Shaping a nanobody against a GCN5-related N-acetyltransferase

How does a binder cover hydrophobic side chains while satisfying the polar groups around them? On this GCN5-related N-acetyltransferase from Gemmatimonadaceae, the site combines a strand offering backbone hydrogen bonds with a neighbouring helix. Each bears a tryptophan, and charged residues lie close by.

Target sequence: MHDADDVARLLAAAGARLAADGFRNWIPPYPIERVRRDAAERELWLVREDDVPVATYTLATSPPRPYDPSPWPDPALPAVYLNRLAVDPARQGAGLGAWCLSAIDERAAALGARAVRCDVLCENGALRRFYERRGYVAHGERAHSGWTFTCYERRLR

Starting nanobody: QVQLQESGGGLVQPGGSLRLSCAASGSFIGIIPSGWYRQTPGNQRELVATIISPINTDYADSLKGRFTISRENAENTVYLQMNSLKPEDTAIYYCKYGALTRINSLQAYWGQGTQVTVSS

Predicted starting complex, target first:
């Protein structure tokens, strides 16, 4: 499907921008085969402005990899797991990421969730501040593939 | 296709109030995340407030307590009540709506913008 190609291009562009900032956890680019799998097994979202793809994110009601031990204060709380929120680098700083988080809150509530959970590369201070400013709270860390991530949760009302 | 009509901007003295409105028309489905943004010359648009439901709202930290966002679902209209206005609130204010166009696909729409000017 053409949406998978657009998603893969957005993820590659966002990953390249992260690498230019010194954060290589999205290198090599997320393979299109995994994008297609996400589209079949999870909620793969694409955002357009004037029919141009500008952002993507993936949602699920279970994490792609179980947390063990769980970092969450209430592990049984119904939650949506957010992965690979990517904004077109040409559009960064225009509030599109924050708008996406509002759309994610809406979808999570529609799915019956009481929280949104995500992982952020520990060393990426700017990205951590982006989430923290929007009500996400850090709840520990976990390692994956040689990287350490801070685990974040935003409680929904 | 969705069209947005913004209104309520204008010139106001410091400490004054304005109420902006943004009405959405056209074909769309589902609950639409909506919000207000503002932009000064030479800068990118910055978030002011977002709303999904009457109880799910979010604000830029510096504006909390002065600005209130609300929505009239029956009229597809989002309001921004702005109180205690300051010269630094001078900006073009834009509303933004997301429309679900197909499964897991959102189309973002921006209003044309309405000027708010707070005299110094």
């Amino acid at each position: 499907m053409h949406d998978a190609d657009d998603v893969a291009r957005l993820l590659a562009a966002a990953g390249a921008r992260l690498a230019a900032d010194g954060f290589r956890n999205w290198i090599p680019p997320y393979p299109i085969e995994r994008v297609r799998r996400d589209a079949a097994e999870r909620e793969l979202w694409l955002v357009r402005e004037d029919d141009v793809p500008v952002a993507t994110y993936t949602l699920a009601t279970s994490p792609p990899r179980p947390y063990d031990p769980s970092p969450w204060p209430d592990p049984a709380l119904p939650a949506v797991y957010l992965n690979r929120l990517a904004v077109d680098p040409a559009r960064q700083g225009a509030g599109l990421g924050a708008w996406c988080l509002s759309a994610i809150d809406e979808r999570a509530a529609a799915l019956g969730a009481r929280a949104v959970r995500c992982d952020v590369l520990c060393e990426n201070g700017a990205l951590r501040r982006f989430y923290e400013r929007r009500g996400y709270v850090a709840h520990g860390e976990r390692a994956h593939s040689g990287w350490t991530f801070t685990c974040y949760e935003r409680r929904l009302r | 296709q969705v069209q947005l009509q913004e209104s309520g901007g204008g010139l106001v003295q410091p400490g004054g109030s304005l109420r902006l409105s943004c009405a959405a028309s056209g074909s769309f489905i589902g609950i639409i995340p909506s919000g207000w943004y503002r932009q000064t010359p030479g800068n990118q648009r910055e978030l002011v407030a977002t709303i999904i439901s009457p109880i799910n709202t979010d604000y830029a930290d510096s504006l909390k307590g002065r600005f209130t966002i609300s929505r009239e679902n029956a009229e597809n209209t989002v309001y921004l009540q702005m109180n205690s206005l300051k010269p630094e609130d001078t900006a073009i204010y834009y509303c933004k709506y997301g429309a679900l166009t197909r499964i897991n696909s959102l189309q973002a729409y921006w209003g044309q913008g309405t000027q708010v000017t707070v005299s110094s």

All structures and binding effects described here, however plausible, are computed rather than measured. Numbering runs sequentially along each chain, not by an antibody scheme, and residues belong to the nanobody unless marked as the target's.

Initially, CDR3 pairs with the target strand while CDR1 and CDR2 meet the helix. Each candidate is made from and compared with the working design, the best so far.

Candidate 1. p.Pro33Glu/p.Thr50Ile/p.Asn104Ile ranks far lower. Originally, Pro33 rests against target Trp99 and Ala103, Thr50 hydrogen-bonds to target Ser102, and Asn104 lies on target Trp45. The mutant cannot be placed reliably. Burying a charge and removing a hydroxyl could both be costly, but the effects are inseparable.

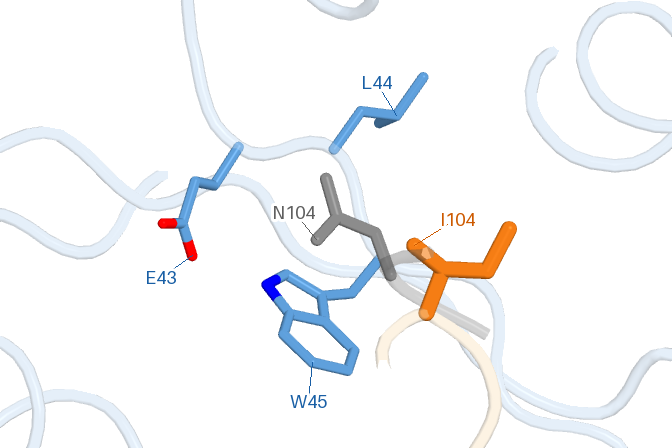
p.Asn104Ile beside target Glu43, Leu44 and Trp45, with the old side chain gray, the new one orange and target residues blue. Each close-up shows one of several predicted models, with close polar atoms joined by dashes; the text goes by what most predictions agree on, which may be fewer bonds.

Candidate 2. With p.Gly98Ile, computed binding goes down. In CDR3, Gly98 only grazes target Trp99. Isoleucine packs against that ring, but Ile98's neighbour at the interface, Leu106, loses contact with it, suggesting that added bulk disturbs existing packing.

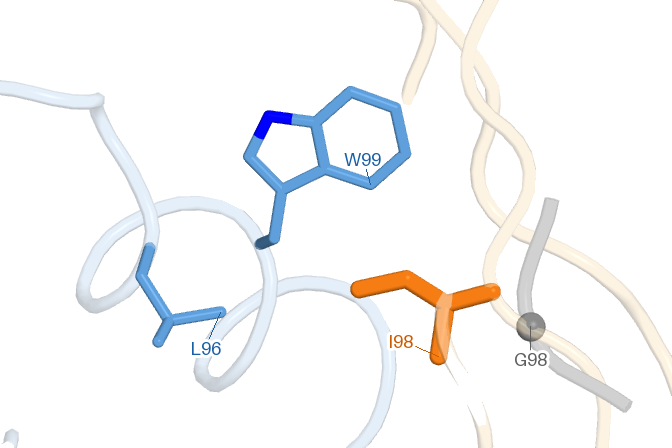
p.Gly98Ile with target Leu96 and Trp99.

Candidate 3. p.Tyr97Ala/p.Gly98Arg/p.Ser105Asn is predicted to destabilize the complex severely. Tyr97 and Gly98 skim target Trp99, while Ser105 hydrogen-bonds to target Arg48. No dependable structure emerges, so crowding by the new arginine is only a possibility.

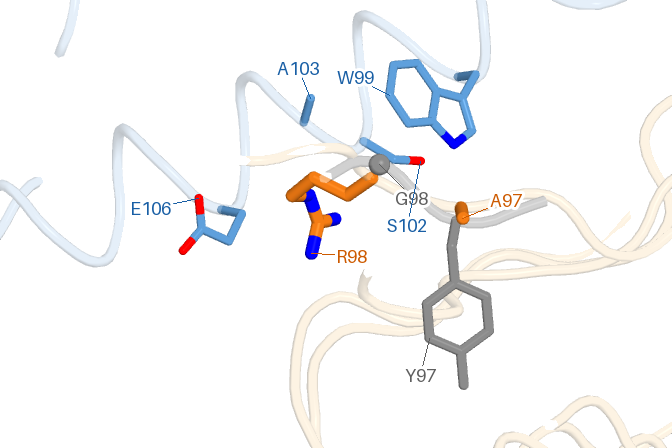
p.Tyr97Ala/p.Gly98Arg overlaid on the working design's pose, near target Trp99 and Ser102.

Candidate 4. The modelled interface deteriorates with p.Thr50Phe/p.Gly98Arg/p.Ser105Arg. The hydroxyls that bond to target Ser102 and Arg48 are removed, and Arg105 might repel the latter. The new contacts are too uncertain to confirm this.

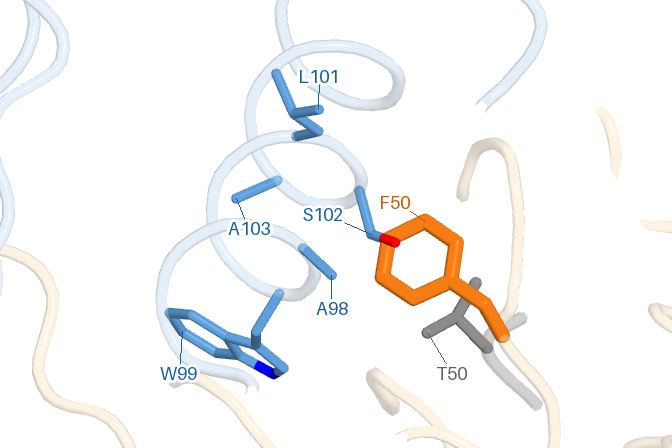
p.Thr50Phe superimposed on the working design's pose, near target Ala98, Trp99 and Ser102.

Candidate 5. p.Ser105Glu/p.Gln107Ile leaves computed binding essentially unchanged and is not kept. Glu105 replaces the hydrogen bond to target Arg48 with a salt bridge but approaches the negative target Asp3. Ile107 largely gives up glutamine's packing against that arginine. Gains and losses may cancel.

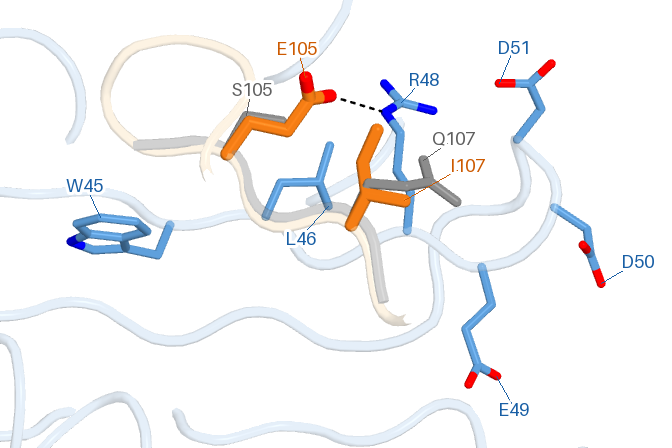
p.Ser105Glu/p.Gln107Ile alongside target Leu46, Arg48 and Glu49.

Candidate 6. p.Asn104Asp/p.Ala108Val ranks lower. Asn104 and Ala108 form backbone hydrogen bonds to target Leu46 and Arg48, respectively, and Ala108 also touches target Glu49 and Trp99. Aspartate may be unwelcome near target Glu43, but without a trustworthy model neither mutation can be singled out.

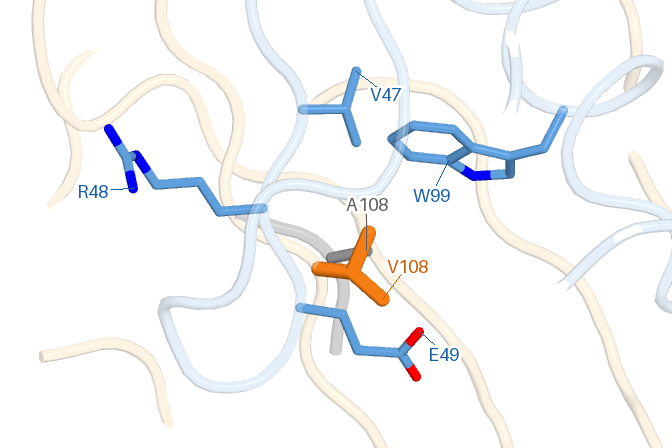
p.Ala108Val among target Val47, Arg48, Glu49 and Trp99.

Candidate 7. Computed binding goes down for p.Asn104Tyr/p.Ser105Ile. Tyrosine enlarges the side chain lying on target Trp45, and isoleucine cannot reproduce serine's hydrogen bond to target Arg48. The mutant's placement is unresolved, as is the cause.

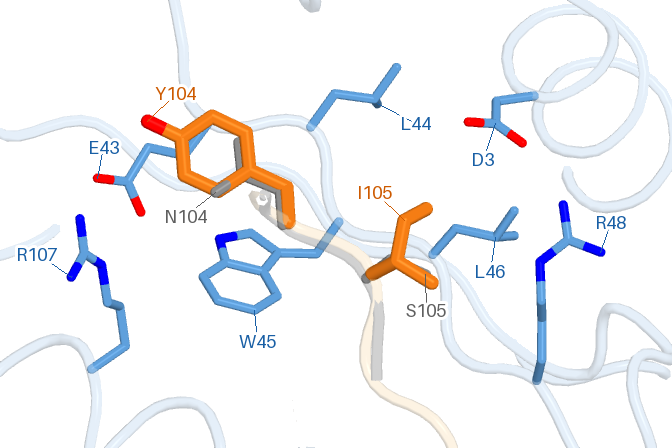
p.Asn104Tyr/p.Ser105Ile near target Glu43, Trp45, Leu46 and Arg48.

Candidate 8. With p.Thr50Ser/p.Ile55Leu/p.Asn104Thr, the modelled interface deteriorates sharply. Beforehand, Thr50 engages target Ser102, Ile55 brushes target Arg157, and Asn104 pairs with the strand. These contacts do not explain so large a loss from conservative changes, and the new ones cannot be assigned.

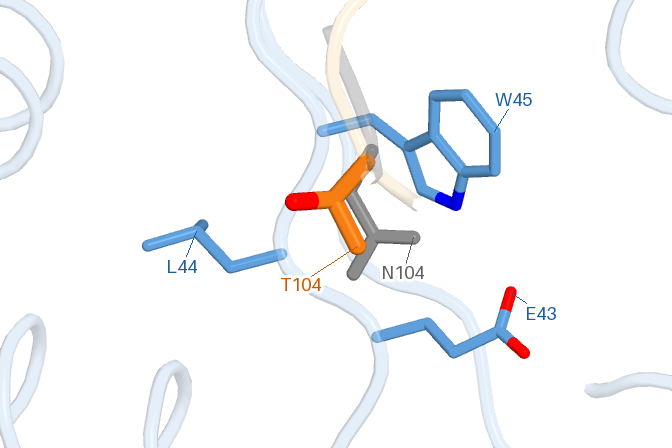
p.Asn104Thr beside target Glu43, Leu44 and Trp45.

Candidate 9. p.Tyr97His/p.Leu106Arg ranks much lower. Tyr97 hardly reaches the target, whereas Leu106 nestles among target Trp45, Val47 and Trp99. Forcing a charge into that hydrophobic cluster is a likely cost, although the mutant has no reliable pose and histidine may contribute.

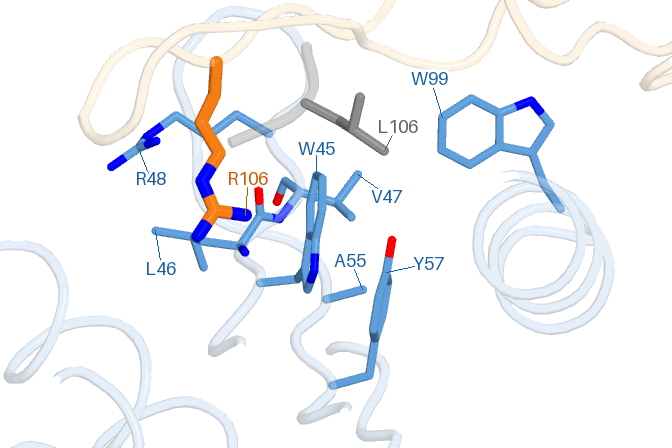
p.Leu106Arg laid onto the working design's pose, among target Trp45, Val47 and Trp99.

Candidate 10. p.Ile31Tyr/p.Leu100Arg/p.Asn104Asp is predicted to destabilize the complex greatly. Ile31 normally contacts target Glu106, while Leu100 and Asn104 both touch target Trp45. Charged replacements may cover that ring poorly, though their positions are uncertain. The starting nanobody remains the working design.

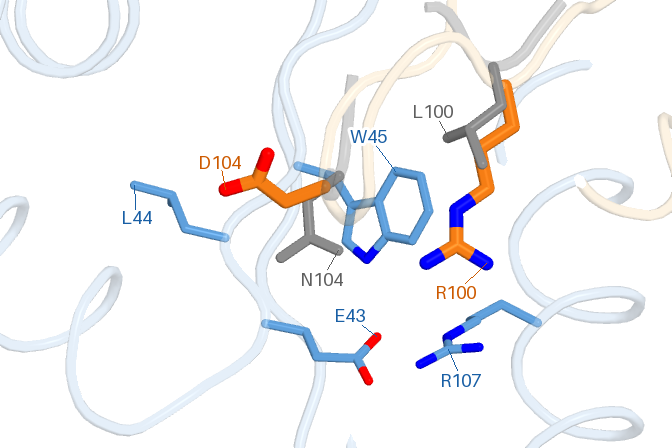
p.Leu100Arg/p.Asn104Asp around target Glu43, Trp45 and Arg107.

Candidate 11. p.Pro33Leu/p.Tyr59Asn/p.Asn104Tyr ranks higher and becomes the working design. In CDR1, Leu33 retains proline's contacts with target Trp99 and Ala103 and adds target Ser102. Tyr104 keeps the backbone bond and the packing against target Trp45 while reaching target Glu43. Position 59 has no persistent contact before or after. The added packing plausibly outweighs contacts lost by Ile31 and Ile52, but no single mutation earns the credit, especially as Tyr104 also appears in candidate 7.

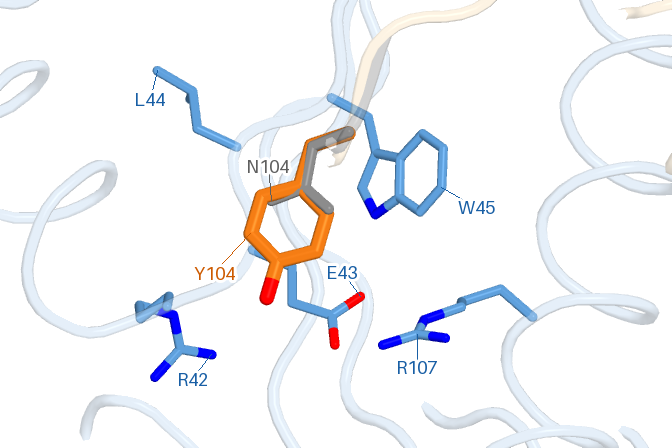
p.Asn104Tyr with target Glu43, Trp45 and Arg107.

Candidate 12. With p.Leu33Phe, computed binding goes down. Phenylalanine still meets target Trp99 and Ser102, but target Ala103 now contacts Ile32 instead, and Leu106 loses target Trp99. The rigid ring appears too bulky to preserve the surrounding fit.

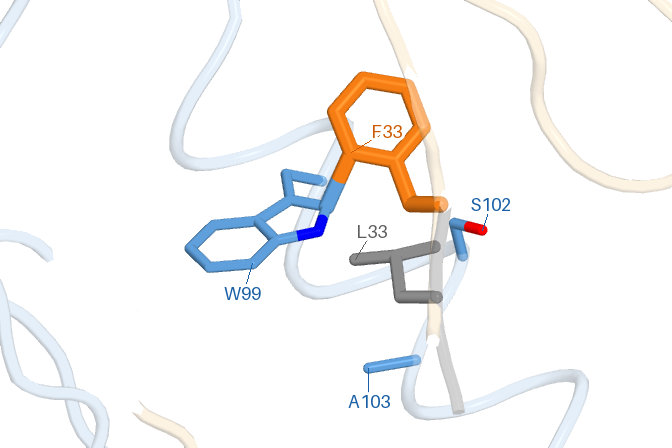
p.Leu33Phe facing target Trp99, Ser102 and Ala103.

Candidate 13. p.Leu33Ser ranks far lower. Leucine spans target Trp99, Ser102 and Ala103, a patch that small, polar serine probably cannot cover, though no convincing pose is available. Together with phenylalanine, this suggests a preference for a medium-sized hydrophobic side chain.

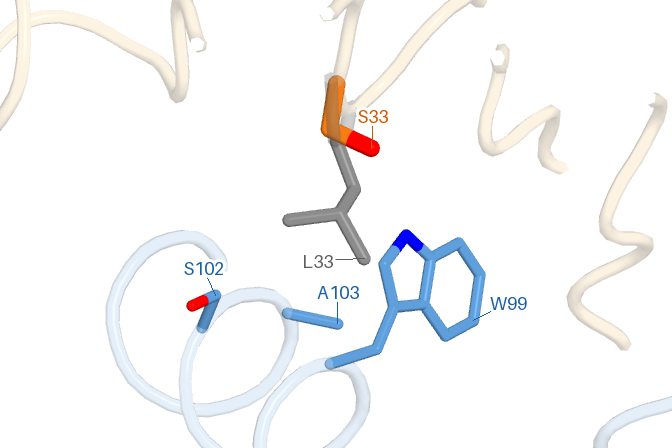
p.Leu33Ser facing target Trp99, Ser102 and Ala103.

Candidate 14. p.Tyr104Trp is predicted to destabilize the complex. Like tyrosine, tryptophan lies against target Glu43 and Trp45 and keeps the backbone bond to target Leu46. The contacts do not explain the difference.

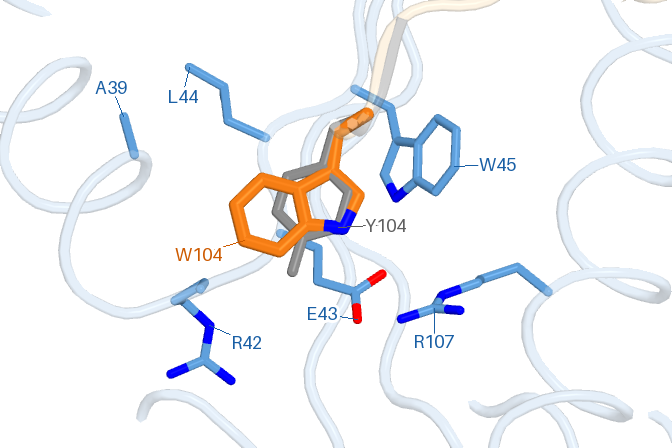
p.Tyr104Trp near target Arg42, Glu43 and Trp45.

Candidate 15. The modelled interface deteriorates with p.Arg102Asn. In CDR3, Arg102 forms a salt bridge with target Asp3, despite lying near the positive target Arg48. The shorter, neutral asparagine makes no lasting contact, so the attraction seems to outweigh the repulsion.

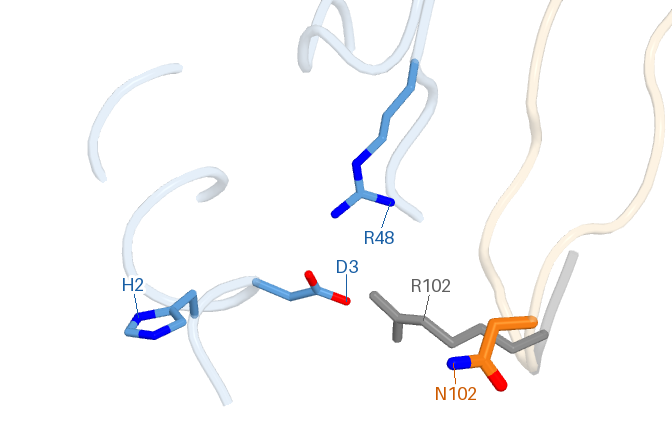
p.Arg102Asn with target His2, Asp3 and Arg48.

Candidate 16. Computed binding goes down steeply for p.Leu33His/p.Gly98His. Both histidines touch target Trp99, and His33 hydrogen-bonds to it, but leucine's contacts with target Ser102 and Ala103 disappear. The nanobody shifts, separating Ile52 from target Asp105 and Lys96 from target Trp99. A new hydrogen bond apparently cannot repay the disrupted packing.

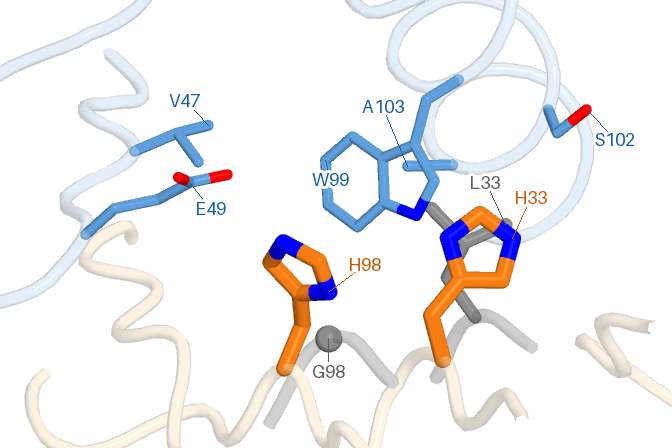
p.Leu33His/p.Gly98His around target Trp99, Ser102 and Ala103.

Candidate 17. p.Ala108Ile is predicted to stabilize the complex and is carried forward. In the working design, alanine packs only against target Glu49. Isoleucine adds target Val47 and Trp99 while preserving the backbone bond to target Arg48, and Ile32 gains target Ala103. Fuller hydrophobic packing seems to outweigh the loss of Lys96's salt bridge to target Glu49.

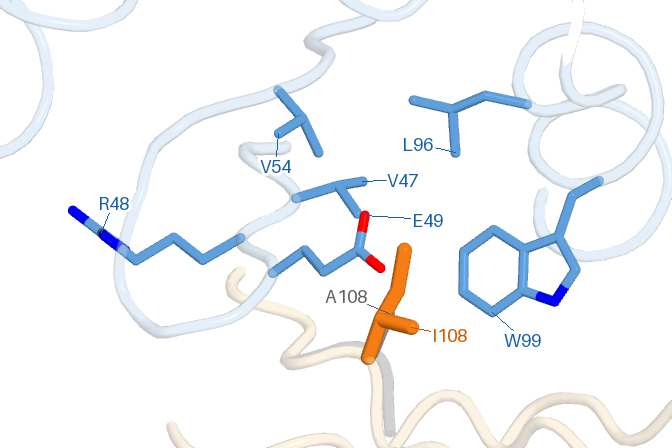
p.Ala108Ile among target Val47, Glu49 and Trp99.

Candidate 18. With p.Ser105Leu/p.Leu106Ile, the modelled interface improves, and both mutations are kept. Leu105 trades serine's hydrogen bond for packing against target Leu46 and Arg48, whose long side chain offers nonpolar surface. Ile106 retains leucine's hydrophobic partners and backbone bonds, while Ile32 loses contact with target Glu106. The new packing at 105 is a plausible cause, but neither mutation is tested alone.

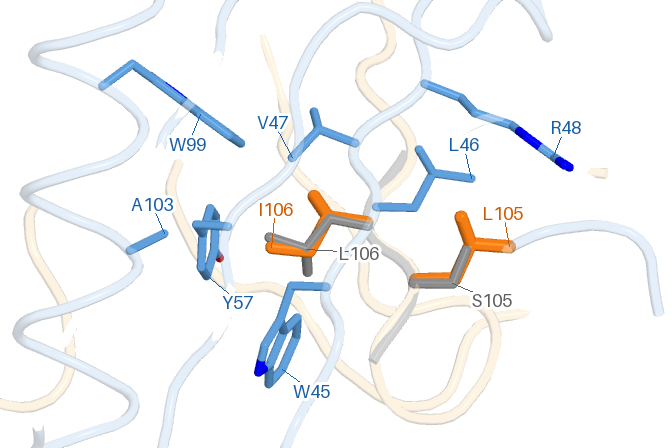
p.Ser105Leu/p.Leu106Ile along target Trp45, Leu46, Val47 and Arg48, near target Trp99.

Candidate 18 is the best design overall, carrying p.Pro33Leu/p.Tyr59Asn/p.Asn104Tyr/p.Ser105Leu/p.Leu106Ile/p.Ala108Ile. It ranks far higher than the start, and its interface is predicted with moderate confidence.

Final sequence: QVQLQESGGGLVQPGGSLRLSCAASGSFIGIILSGWYRQTPGNQRELVATIISPINTDNADSLKGRFTISRENAENTVYLQMNSLKPEDTAIYYCKYGALTRIYLIQIYWGQGTQVTVSS

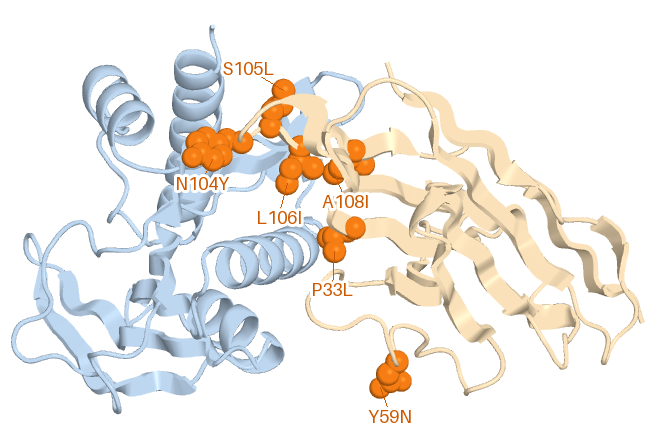
The whole final complex, with the target pale blue, the nanobody pale orange and side chains that differ from the start as orange spheres.

The predictions favor a binder whose CDR3 backbone pairs with target Leu46 and Arg48 while its side chains cover target Trp45, Val47 and Trp99. That means a branched hydrophobic residue at 106, isoleucine over alanine at 108 and tyrosine over tryptophan at 104, with Leu105 supported only alongside Ile106. Against the helix, leucine suits position 33 better than phenylalanine or serine. At the polar rim, Arg102 is worth keeping for target Asp3, and framework Trp110 retains its hydrogen bond to target Glu49.

The predictions disfavor bulk in place of Gly98. On the weaker evidence of combined mutations, they also discourage replacing Thr50 or Tyr97 and placing charges at 33, 100, 104 or 106, where the nanobody meets the target's tryptophans.